# Minibinder design against a peptidase C39 domain

The target is a peptidase C39 domain-containing protein from Candidatus Saccharibacteria.

Target sequence: MAKSITQKLDYGCGVACFAFVCNMNFDEAIKFLGREYSVKNGWRPSDLSKELNSFGFNYKNYYVRKKVHIEYPLNSIVLIEKSQQYPVGHYLVLTPKGWMDPWINLPKTNDIRKAKSGFRKNLPGKAMYALIPISS

Starting binder sequence: GLSEEVREKLKRIQKALYKAMRDLRDARESLEEIVESGEAAEEAEEAIASLEEISSDVVEVLIIVKDMLK

All structures and affinity changes described here are computed predictions, with no measurements behind them.

## Contacts along both binder helices

Trial 1 made the binder swaps Y18→T, R25→I, R28→S and K66→F. On the first helix, Y18 had packed on target F32, S54 and F55, R25 had hydrogen-bonded to the target V21 backbone, and R28 to target N23. On the second, K66 had bonded to the backbone of target F32. The set was expected to reduce affinity greatly, and no reliable complex emerged. Losing several hydrogen bonds at once may have been the cause.

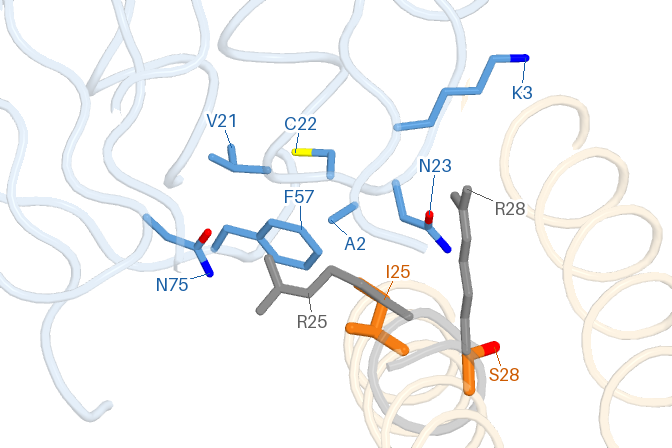
R25→I and R28→S near target V21 and N23, with old side chains in gray, new ones in orange and target residues in blue. The close-ups each come from a single predicted structure, whose polar contacts are dashed; the text counts only contacts that most of the models share.

Trial 2 paired S56→E with K66→M. Binder S56 had hydrogen-bonded to target E28, while K66 had both packed on and bonded to target F32. A large reduction in affinity was predicted, with the binding mode uncertain. Glutamate could repel target E28, and methionine cannot replace lysine's hydrogen bond, so either might have contributed.

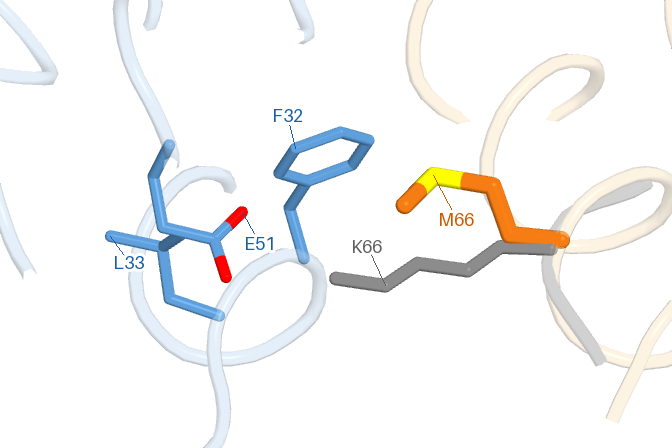
K66→M near target F32, L33 and E51, with the variant laid onto the parent's pose.

Trial 3 tested R22→W and E60→Q. Binder R22 had bonded to the target F55 backbone and lain against G56 and F57, and binder E60 had formed a salt bridge with target K31. The pair was expected to reduce affinity. Its placement was unresolved, but a rigid indole in place of a flexible chain and the loss of a charge pair were both plausible costs.

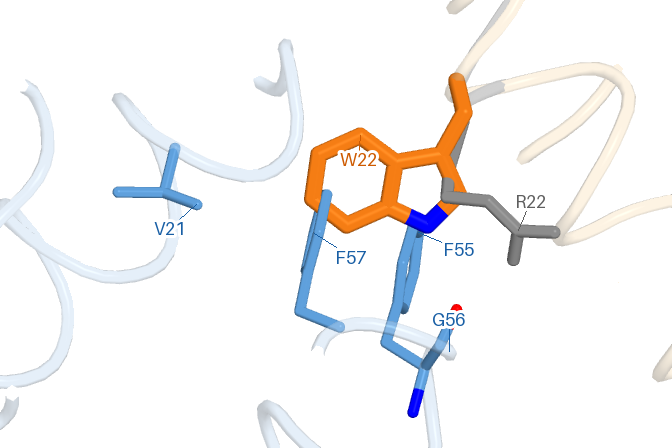
R22→W near target F55, G56 and F57, with the variant overlaid on the parent's pose.

Trial 4 combined Y18→M, R22→I, R25→L and S56→N. The old binder residues had met target F32, S54 and F55 (from Y18), F55 to F57 (R22), V21 and N23 (R25), and E28 (S56). Predicted affinity fell steeply, and the binder found no convincing position. Aliphatic side chains cannot make the arginines' bonds to backbone carbonyls, which may explain part of the loss.

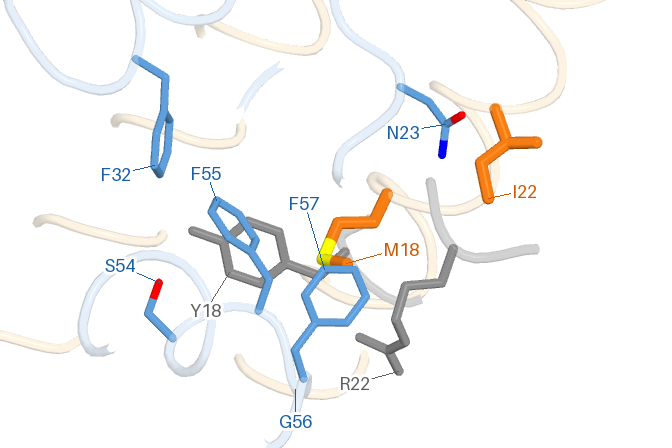
Y18→M and R22→I near target F32, S54, F55, G56 and F57.

## The second helix and target M24 to F32

Trial 5 introduced S56→Y, V59→H, I63→L and K66→F. In order, the old residues had touched target E28, M24 and E28, K31 and F32, and F32. These swaps were expected to reduce affinity sharply. No dependable pose was available, though three new rings on one helix face could have crowded the target.

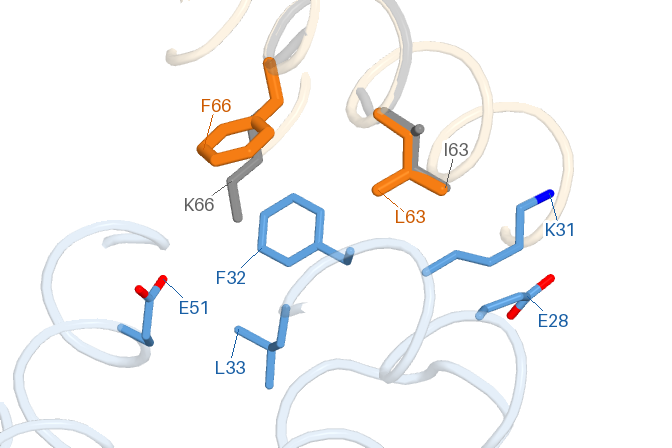
K66→F and I63→L near target K31 and F32, with the variant placed on the parent's pose.

In trial 6, the swaps were E8→R, E29→D, V59→L and V61→A. Only binder V59 had made steady contact, against target M24 and E28. The expected result was a large drop in affinity, with no well-defined complex. Leucine may have fitted poorly in valine's space, but the other swaps could also have disturbed the binder's fold.

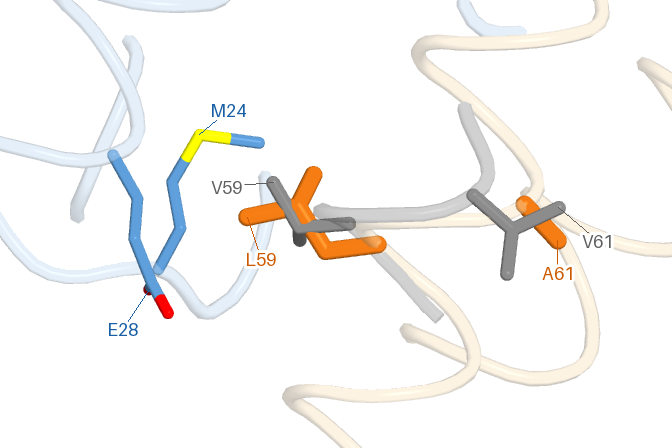
V59→L and V61→A, shown with target M24 and E28.

## Target F32, the N-terminus and the V21 backbone

Trial 7 joined E36→Q to K66→R. Binder E36 had only grazed target M1, whereas K66 had engaged the ring and backbone of target F32. The pair was expected to reduce affinity severely. The pose was uncertain, and the old contacts did not explain such a cost from conservative swaps.

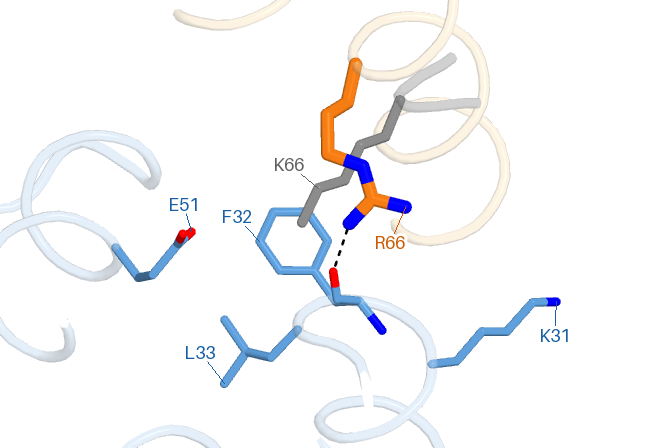
K66→R near target K31, F32, L33 and E51.

Trial 8 made R22→K, E32→L, E36→S and K66→G. Binder R22 had contacted target F55 to F57, E32 had bonded to the target M1 backbone, E36 had brushed M1, and K66 had held target F32. Modelled affinity was much reduced, and docking was ambiguous. Glycine removes a side chain and tends to loosen helices, making it one suspect among several.

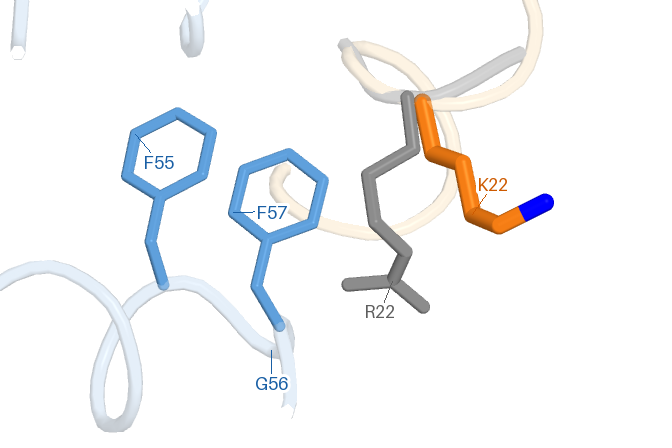
R22→K near target F55, G56 and F57, with the variant superposed on the parent's pose.

Trial 9 tested R25→L alone. The binder arginine had packed against target V21 and N23 and bonded to the V21 backbone. This swap was expected to reduce affinity, and it left no trustworthy pose. Leucine offers packing but no side-chain donor, suggesting that arginine's reach and hydrogen bond mattered.

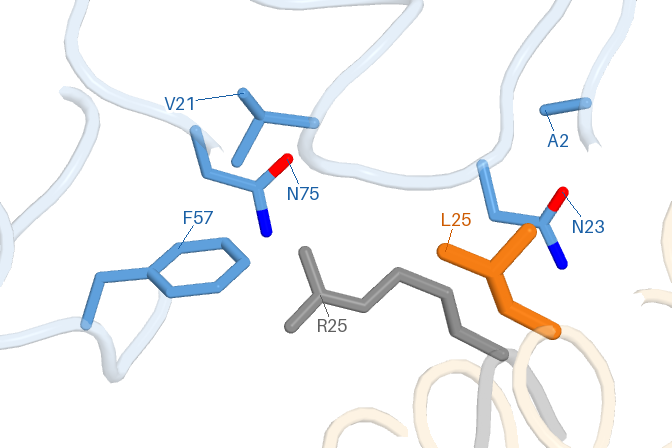
R25→L near target V21, N23, F57 and N75.

Trial 10 combined Y18→W, M21→Q, R25→D and K66→R. Binder Y18 and M21 had both packed on target F55, with R25 bonded to target V21 and K66 to target F32. A major reduction in affinity was predicted, without a settled binding mode. Aspartate is a poor partner for a backbone carbonyl, although its share of the loss could not be separated.

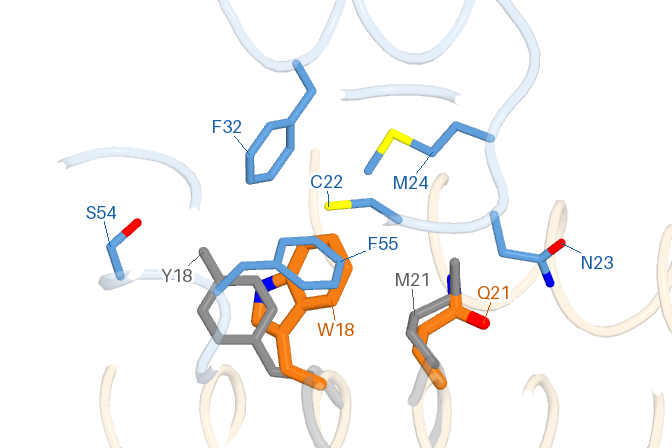
Y18→W and M21→Q near target M24, F32, S54 and F55, with the variant laid onto the parent's pose.

Trial 11 paired R25→V with E60→H, replacing the binder residues that had bonded to the target V21 backbone and formed the salt bridge with target K31. The swaps were expected to reduce affinity. The complex was again poorly defined, and the result agreed with a need for a long donor at binder position 25.

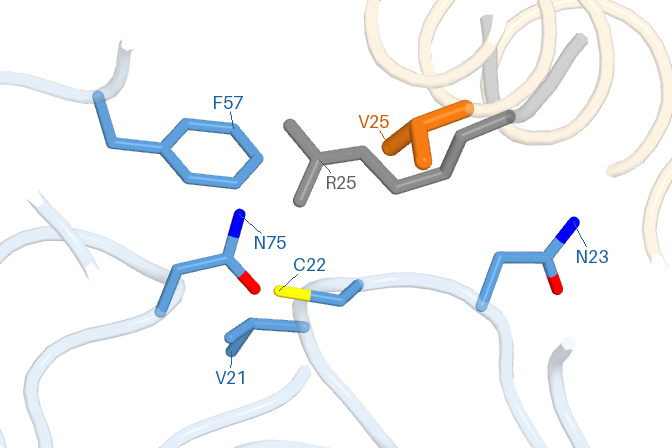
R25→V near target V21, C22 and N23.

Trial 12 made the single swap E32→R. The binder glutamate had rested on target M1 and bonded to its backbone. Expected affinity declined, and no pose could be trusted. Arginine cannot accept that hydrogen bond, and it may have been repelled by the target's positively charged N-terminal region.

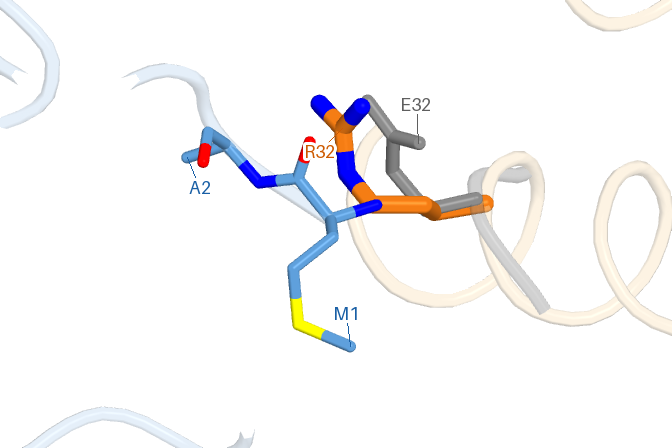
E32→R near target M1 and A2, with the variant overlaid on the parent's pose.

## The first helix and target S54 to F57

Trial 13 tested Y18→K and R22→K. Binder Y18 had covered target F32, S54 and F55, and R22 had bonded to the F55 backbone while touching G56 and F57. Together they were expected to enhance affinity, and the variant became the parent sequence.

Binder K18 kept the tyrosine's packing partners and added a hydrogen bond to target S54. Binder K22 stayed against target G56 and F57 without the backbone bond, and binder M21 gained contact with target M24. Lysine's flexible stem and polar tip may have suited this mixed surface, though neither swap was tested alone.

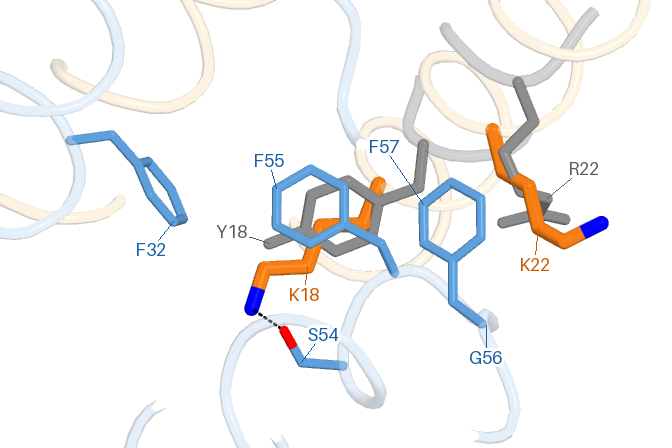
Y18→K and R22→K near target F32, S54, F55, G56 and F57.

Trial 14 introduced L2→I, K22→R, E32→D and I63→F. Binder L2 had no steady contact, K22 had lain on target G56 and F57, E32 had skimmed target M1 and A2, and I63 had packed on target K31 and F32. The set was expected to reduce affinity greatly and gave no credible pose. Since arginine had been accommodated at position 22 before, crowding by binder F63 was a reasonable but unproven explanation.

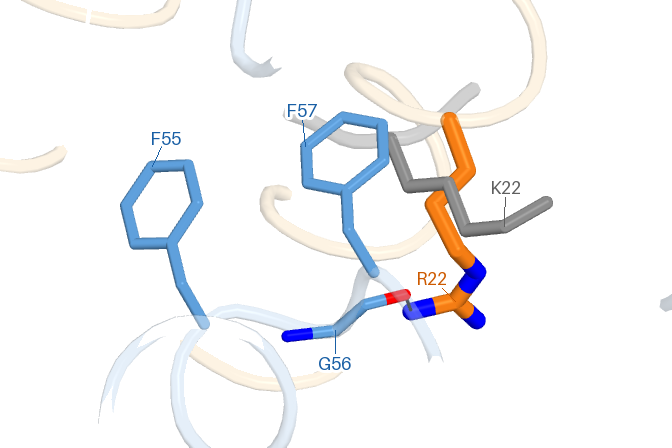
K22→R near target F55, G56 and F57.

Trial 15 made K18→A, E29→Y, E46→K and E52→G. Binder K18 had packed on target F32, S54 and F55 and bonded to S54. Binder E29 had just reached target N75, and E46 and E52 had no steady contacts. A large enhancement of affinity was predicted, so all four swaps entered the parent sequence.

Binder Y29 packed on target F20, L74 and P96 and hydrogen-bonded to N75, while A18 sat against target F55, G56 and F57. Binder K46 and G52 still made no steady contact. Nearby, binder Q14 gained target F55, M21 moved from target M24 and F55 to N23, and K22 traded packing on target G56 for a bond to its backbone. Alanine may have let the helix settle differently as tyrosine reached a hydrophobic patch, but the credit belonged to the set.

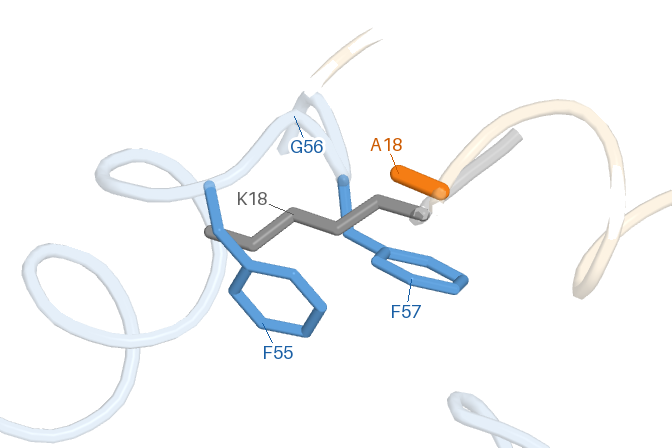
K18→A near target F55, G56 and F57, with the old binder laid onto the new pose.

## Around target F32, F55 and E28

Trial 16 tested K66→R alone, at the binder residue that had packed on target F32 and bonded to its backbone. Affinity was expected to stay about the same, and the parent kept lysine. Arginine preserved both interactions, as another long donor might. Binder Q14 and A18 lost target F55, and binder R28 exchanged its bond to target N23 for an approach to the like-charged target K3. Arginine was therefore tolerable here, at least in this parent.

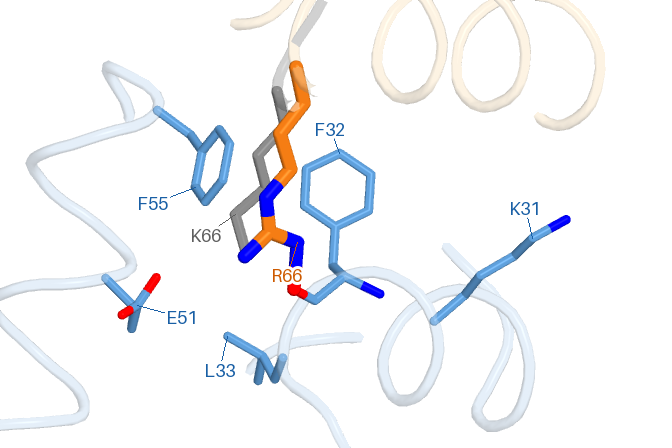
K66→R near target K31, F32, L33 and F55.

Trial 17 made L62→N, where the binder leucine had packed on target F55. The swap was expected to reduce affinity markedly. Asparagine still touched F55, but binder Q14 and A18 no longer did. Those contacts had also vanished in trial 16 with little effect, so the likelier cost was placing a polar amide against an aromatic ring.

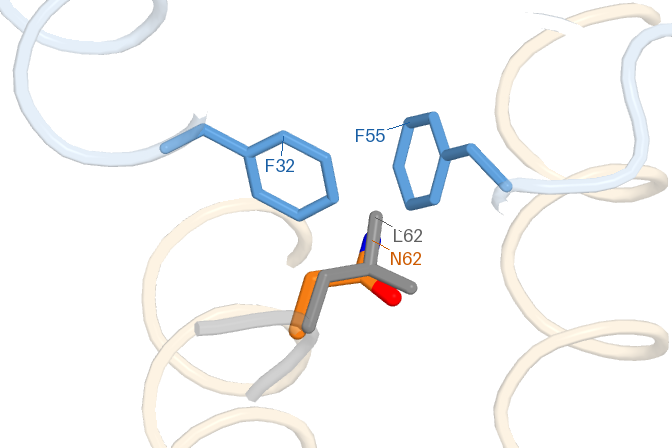
L62→N near target F32 and F55.

Trial 18 tested A20→M at a first-helix position with no steady target contact. It was expected to enhance affinity and was carried into the parent sequence. Methionine made no steady contact either, so the interface did not explain the gain. Better packing within the binder was one possibility.

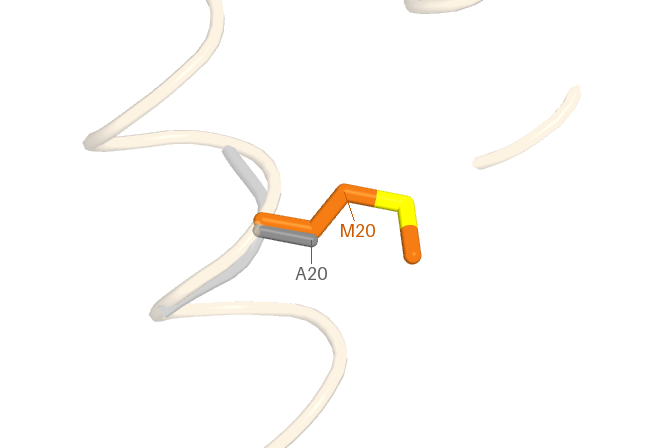
A20→M on the binder, with no target residue close enough to be drawn.

Trial 19 made S56→Y alone, replacing the binder serine that had hydrogen-bonded to target E28. The prediction was a large reduction in affinity. Tyrosine packed on target E28 and K31 without making that bond. On the other helix, binder R25 lost target N75, and binder E32 lost target A2 and its bond to the K3 backbone. The bulky ring probably shifted the binder, beyond costing a local hydrogen bond.

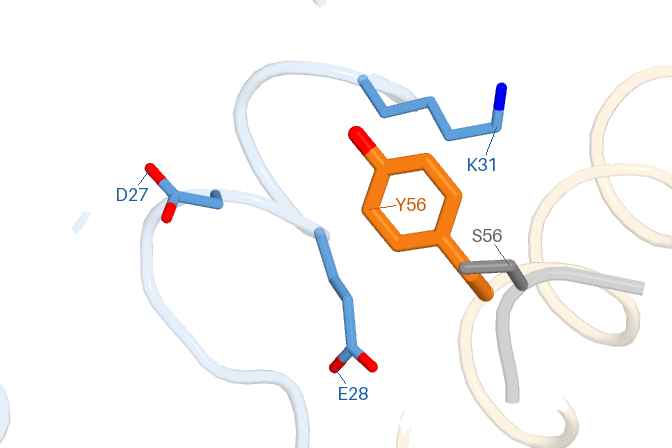
S56→Y near target D27, E28 and K31, with the old binder laid onto the new pose.

## The interface as a whole

The best design came from trial 18. It differed from the start by Y18→A, A20→M, R22→K, E29→Y, E46→K and E52→G, had a confidently modelled interface, and was expected to enhance affinity greatly over the starting binder.

Final binder sequence: GLSEEVREKLKRIQKALAKMMKDLRDARYSLEEIVESGEAAEEAEKAIASLGEISSDVVEVLIIVKDMLK

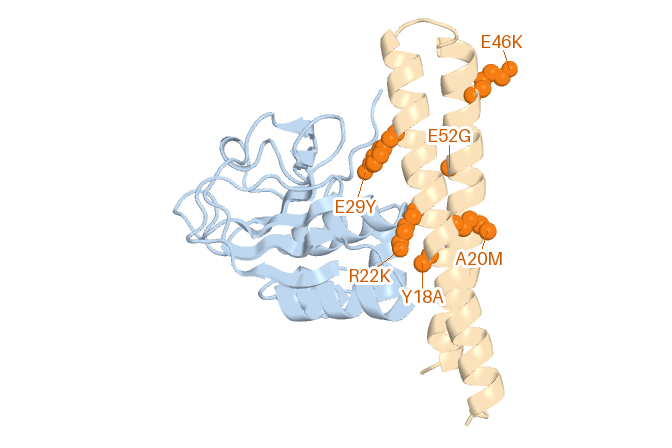
The final complex, with the target in pale blue, the binder in pale orange and side chains that differ from the start as orange spheres.

On the binder's first helix, the predictions favored a small residue at 18 and lysine at 22 against target F55 to F57, together with tyrosine at 29 against target F20, L74, N75 and P96. These choices were supported only in combination. Single swaps pointed to a long hydrogen-bond donor at 25 for the target V21 backbone, an acidic residue at 32 for the target's N-terminal backbone, and methionine over alanine at 20, away from the interface. Binder R28 also bonded to target N23, and binder E36 formed a salt bridge with target K97.

On the second helix, the predictions favored a small polar residue at 56 for target E28, a hydrophobic one at 62 for target F55, and lysine or arginine at 66 for target F32. Binder S55, V59 and I63 completed that face against target N23, M24, E28 and K31, though none was tested alone. The clearest things to avoid were an aliphatic residue at 25, a positive charge at 32, a bulky ring at 56 and a polar amide at 62.